User: The target is a bacterial DUF1643 domain-containing protein.

Target sequence: MNDLFPQEPLAILSEDRVYRYFLSRQWGISGKKIAFIGLNPSTADAENDDPTIRRCIAFAKAFGGTSLSMVNLFAHRATNPSELLIAKDPVGPDNDYWLEKTILSSDLVIAAWGNHGSLLDRNKLIENKYSNYLYALAITKQGMPGHPLYLRSEVTPVRYYSQNTTTQYSQKE

Starting minibinder: MKEDEFFDMLFEMFMDFLKANGGDEEKAEDFADFLVDKGPESEFGDFTKKDLDEFADTLEKMWKEFIAKQ

Structure prediction before any mutation:
């Protein structure tokens, strides 16, 4: 398939649609591949965007991107995050694969999972493994990467490694 | 309106609301998290004034719930 045809939006959901492991949008071919790592998917799918996805696309365009990839700490779809607390497996069996594939193939990886990223210590597992890849648009008082929806358009990515910096210093002491 | 203009207006509405209701910068972060976690899903439609009016209603509703849990 050549670049003369529009690319279809991609979303990878589990067969029962309980999990969304990956979502992508593309509006060009020669720019950066921008990835965001959120907390968990809401209502967006292959054909429908939710407010968070629309905001991430706007930021990706501002950062010189021509595509957006969206992955999450937890793949379990929920409009109410309390469902993650009662889910048997909120991460999802294929989520680590999609996280790694997306992180390693993107030009800019923005963590954006908010303070609830500490659920099940999920943020620490991802931070420990991918510390050198992660940026954030905002860093919360708790040291978490901020959610993108309610940020000004002028914010720019900064390196995100406060949790890993603590671990790194402990090793050197 | 343009997407970046719409989202900047959302941000300004959010901050103006907090100021008018006694919120500070420390509460802004917690309230934003609360909106993401507990707020109703909205697609913002076509970036219109109606979408902004619906957001204003959402702020009022969610702030009452947020404060009740403090």

Advisor: All structures and binding effects here are computed predictions, untested by experiment.

User: I only have budget for mutants that improve binding. Does E3K qualify? Binder E3, in helix 1, grazes target A58.

Advisor: It doesn't; predicted binding falls sharply, with no reliable bound pose. The added positive charge may be repelled by target R54 and R55.

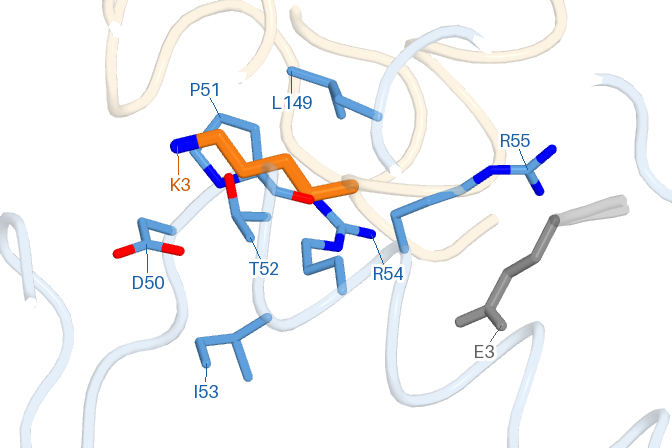
E3K overlaid on the parent's pose near target R54 and R55, with the old side chain gray, the new orange and target residues blue. Throughout, dashed lines are the polar contacts of just the one model drawn; some don't hold up in repeat predictions, and the text doesn't count them.

User: Describe E3M/F7Y. Besides replacing E3, it changes helix 1's F7, which rests against target R54 and R55.

Advisor: Decline, predicted to be large. No dependable complex emerges, and this mutant alone cannot separate the two mutations.

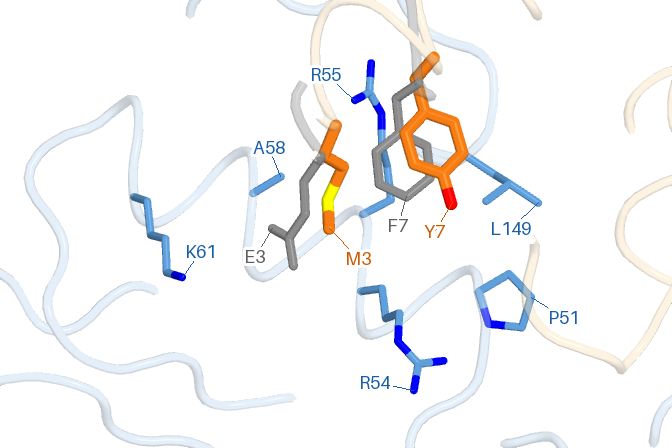
E3M/F7Y near target R54, R55 and A58.

User: Does F7Y alone, against those same arginines, weaken or strengthen the grip?

Advisor: It is predicted to weaken it, though less than E3M/F7Y does. The pose is uncertain, but this site may have trouble accommodating tyrosine's hydroxyl.

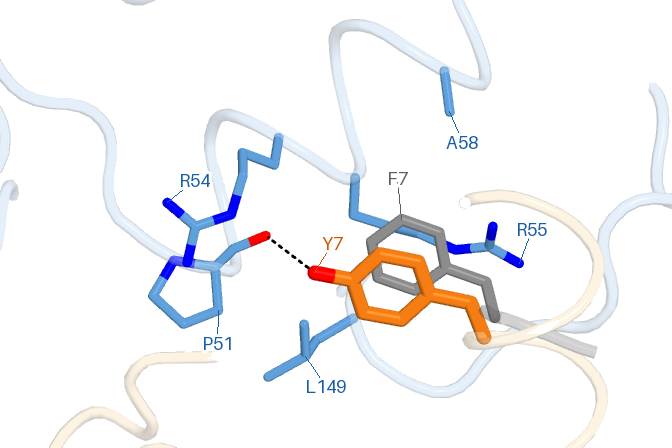
F7Y beside target R54, R55 and L149.

User: Is F7Y/E29D an improvement or a regression over the parent? E29, in helix 2, touches target T140 and K141 and hydrogen-bonds to the K141 backbone.

Advisor: A predicted regression, again without a trustworthy pose. The shorter aspartate might miss that backbone, but F7Y alone does similar damage.

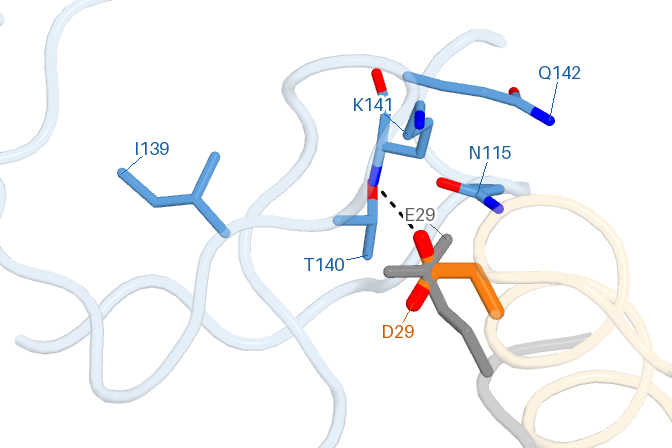
E29D near target T140 and K141.

User: Does E41H earn a place in my budget? Loop residue E41 hydrogen-bonds to target S42, touches T43 and T79, and lies near the like-charged D50.

Advisor: It doesn't; predicted binding is flat, so the parent stays. Histidine contacts target T79 and bonds to its backbone, while binder F11 reaches target Y150. Gains and losses may cancel.

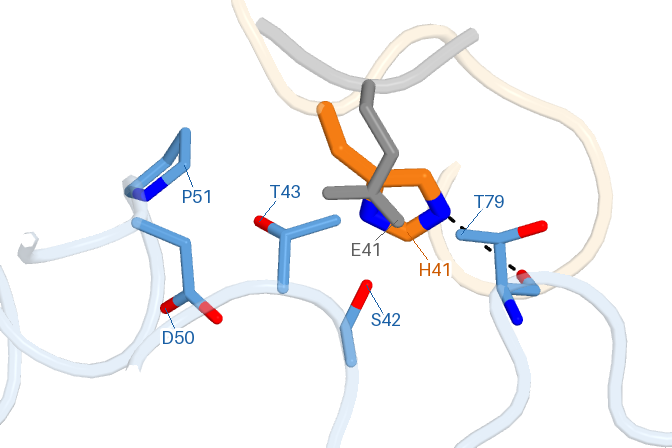
E41H among target S42, T43, D50 and T79.

User: Give me a verdict on L35I/S42Y. Binder L35, in helix 2, leans on target Y150, while the binder's loop residue S42 brushes target P51.

Advisor: Decline, and a steep one in the predictions, with no credible pose. Isoleucine's branching near the backbone may disturb helix packing, or tyrosine may crowd the loop.

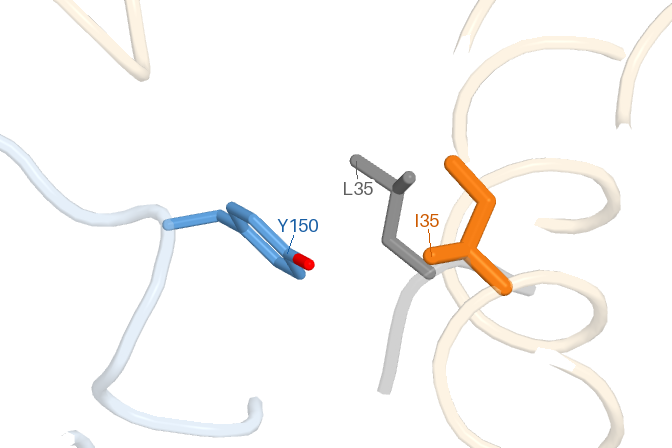
L35I beside target Y150.

User: Does D4N tighten or loosen the grip? D4, in helix 1, hydrogen-bonds through its backbone to target S153.

Advisor: Neither; the modeled grip is essentially unchanged, and the mutation is dropped. Asparagine touches S153 without that bond, suggesting that neither bond nor charge is essential here.

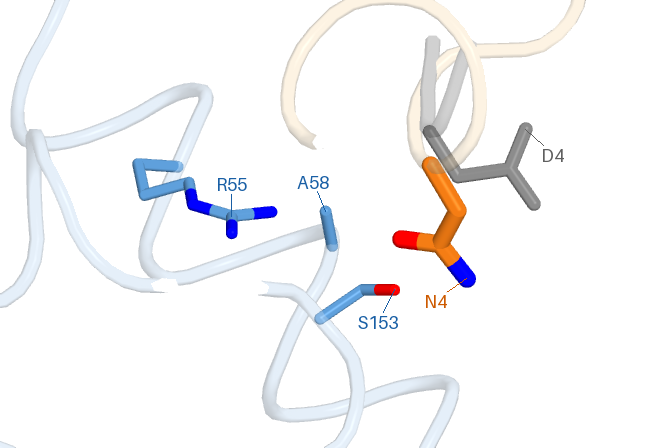
D4N near target R55 and S153.

User: Is E12Q/K38Y a step forward or back? Helix 1's E12 forms a salt bridge with target R152, and helix 2's K38 skims target N80.

Advisor: Neither; it is predicted to match the parent, which stays. Glutamine makes no lasting contact, while tyrosine lies against target N80 and P81. The new packing may offset the lost salt bridge.

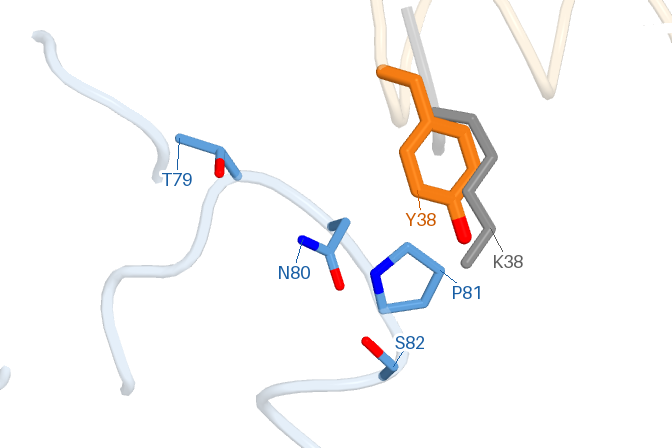
K38Y beside target N80 and P81.

User: Is D37A/F47Y worth my budget? D37, in helix 2, touches target P81 and hydrogen-bonds to H116; loop residue F47 lies against target R54.

Advisor: It is; predicted binding goes up, making this the new parent. A37 keeps P81 but loses the H116 bond, and Y47 contacts target P51 as well as R54. Binder E3 gains a salt bridge to R54 and F7 reaches target L149, while binder G45 loses its backbone bond to R54. Broader packing may explain the gain, though neither mutation is tested alone.

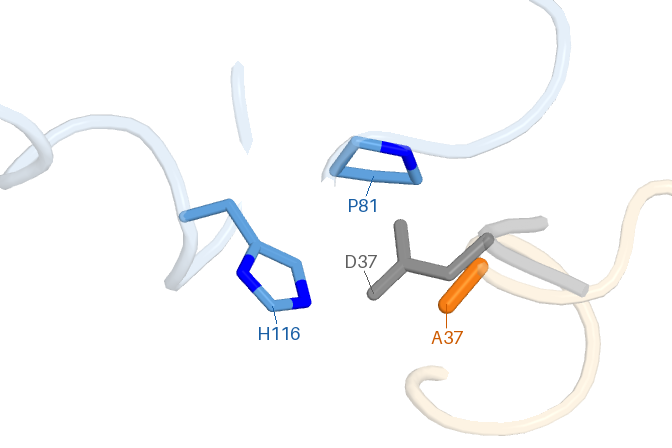
D37A near target P81 and H116.

User: Sum up P40A. This binder loop proline has no persistent target contact.

Advisor: Improvement, as modeled, so it is carried forward. Alanine makes no lasting contact either, but binder F14 now meets target Y150. The effect is probably indirect, perhaps because a freer loop lets the helices settle differently.

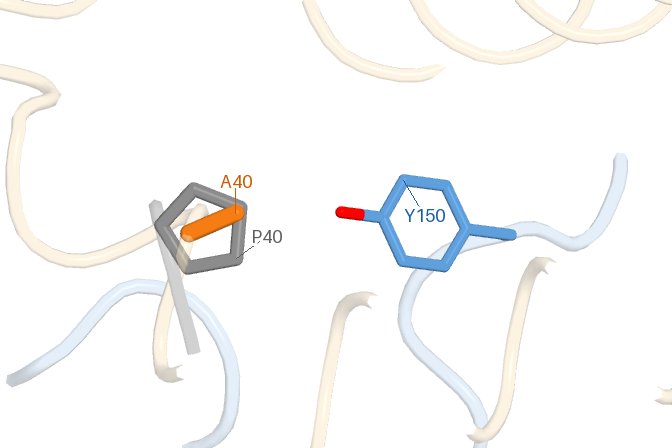
P40A shown with target Y150.

User: Does F44I/F55M strengthen or weaken the hold? Loop residue F44 sits against target P51, and F55, in helix 3, against target Y150.

Advisor: It weakens the predicted hold, so the parent stays. I44 still meets P51, but M55 scarcely reaches Y150, and binder Y47 loses P51. Broad aromatic side chains may cover these target rings better, though either mutation could be responsible.

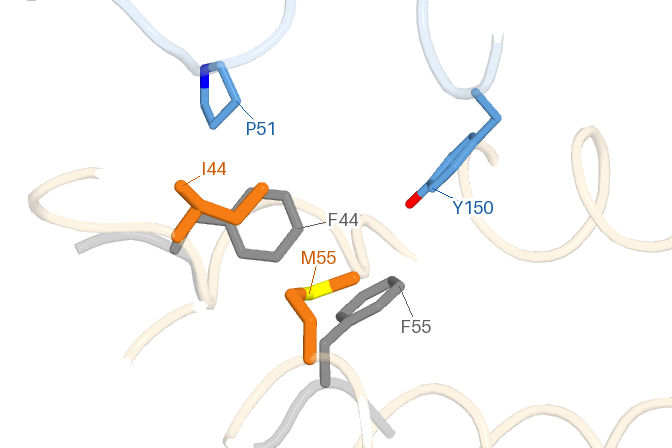
F44I/F55M with target P51 and Y150.

User: Is E3M/F11Y an improvement or a regression? In helix 1, E3 now pairs with target R54, and F11 contacts target Y150, L151 and R152.

Advisor: A predicted improvement, and the new parent. M3 gives up the salt bridge and only grazes target A58, while Y11 keeps the same partners. Binder D4 gains packing against target S153. Binder E41 now touches and hydrogen-bonds to Y150, as binder V36 leaves it. That rearrangement may supply the gain. E3M also appears in an earlier losing mutant, so its effect may depend on context.

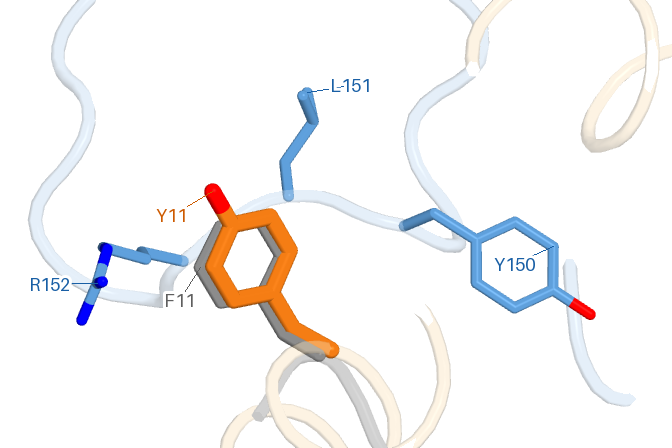
F11Y beside target Y150, L151 and R152.

User: Does M3T/L18V qualify for my budget? Both lie in helix 1, where M3 hardly reaches target A58 and L18 has no regular target partner.

Advisor: It qualifies; computed binding rises, and both mutations join the parent. T3 settles against A58, V18 still lacks a partner, and binder E26 picks up target K141. Compact threonine may fit better, or valine may adjust the binder's own packing.

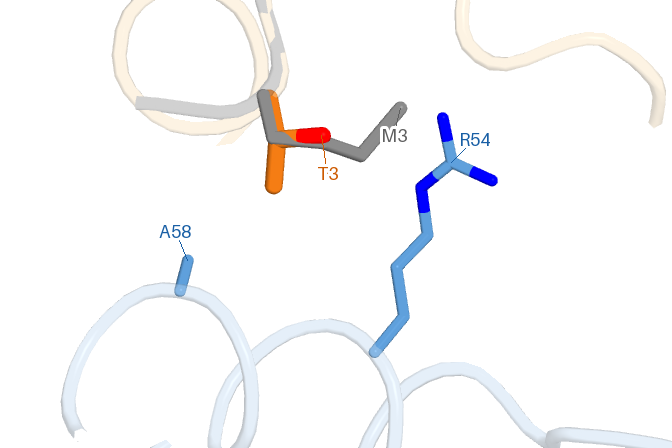
M3T near target R54 and A58.

User: What verdict describes E29H/D33Y? In helix 2, E29 touches target T140 and bonds to the K141 backbone, while D33 bonds to the backbone of target N115.

Advisor: Decline, predicted to be severe, so the parent stays. H29 keeps T140 but loses its hydrogen bond. Y33 bonds to the backbones of target A112, W113 and G114 and presses against W113, G114 and H147. However, binder T3, A37 and Y47 lose target A58, P81 and P51, respectively. The bulkier pair may gain local contacts by displacing the rest of the binder.

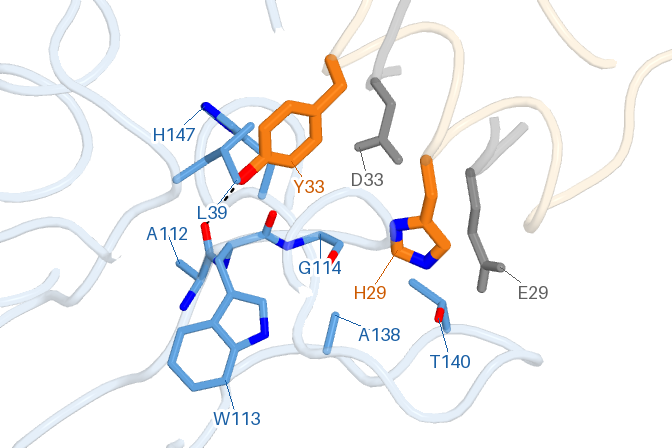
E29H/D33Y near target W113, G114, T140 and H147.

User: Does D8Y/E29K weaken or strengthen the grip? Helix 1's D8 hydrogen-bonds to the side chain and backbone of target S153, near acidic E154; E29 holds target T140 and K141.

Advisor: It greatly weakens the predicted grip, leaving no convincing pose. Tyrosine probably cannot reproduce aspartate's close hydrogen bonds, and lysine may repel target K141, though their effects are not separated.

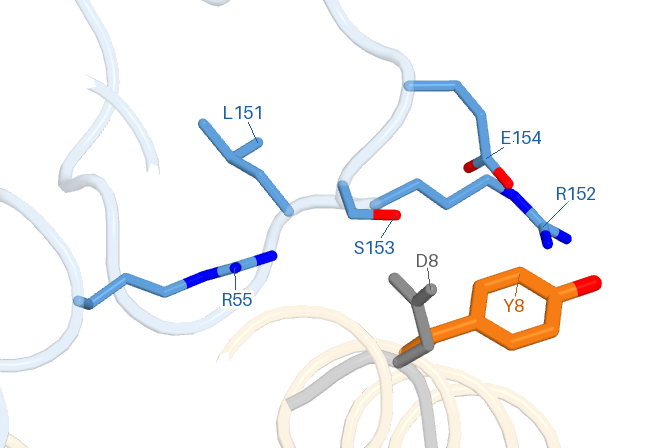
D8Y overlaid on the parent's pose near target R152, S153 and E154.

User: Which design comes out best overall?

Advisor: The one carrying E3T/F11Y/L18V/D37A/P40A/F47Y. It is predicted to bind far better than the start, with a confidently modeled interface.

Its sequence: MKTDEFFDMLYEMFMDFVKANGGDEEKAEDFADFLVAKGAESEFGDYTKKDLDEFADTLEKMWKEFIAKQ

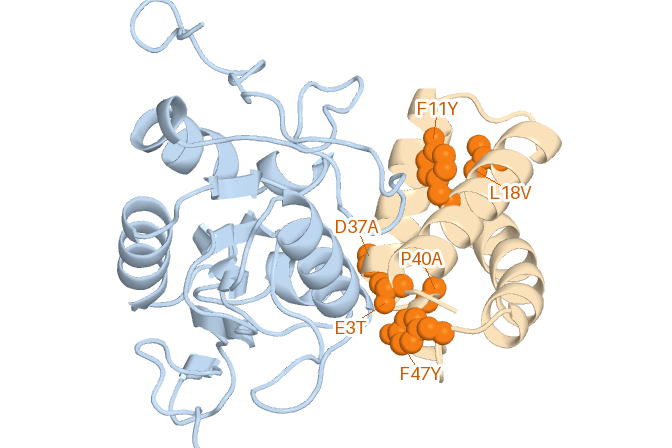
The final complex, with the target pale blue, the binder pale orange and side chains that differ from the start as orange spheres.

User: What does this target want from a binder?

Advisor: The predictions favor hydrophobic and aromatic packing around target Y150, from binder L10, Y11, F14, A32 and L35, plus a hydrogen bond from E41. They also favor phenylalanine at binder position 7 against target R54, R55 and L149, and aromatic rings at 44 and 47 over target P51. Small side chains appear to suit binder positions 3 and 37, facing target A58 and P81, and alanine beats proline at 40.

Binder acids supply the polar contacts: D8 to target S153, E12 to R152, E29 to the K141 backbone and D33 to the N115 backbone.

The predictions argue against lysine at binder position 3 and tyrosine at 7. Paired mutations also caution, less specifically, against bulky or positive replacements at 8, 29 and 33, against L35I/S42Y, and against removing the rings at 44 and 55 together.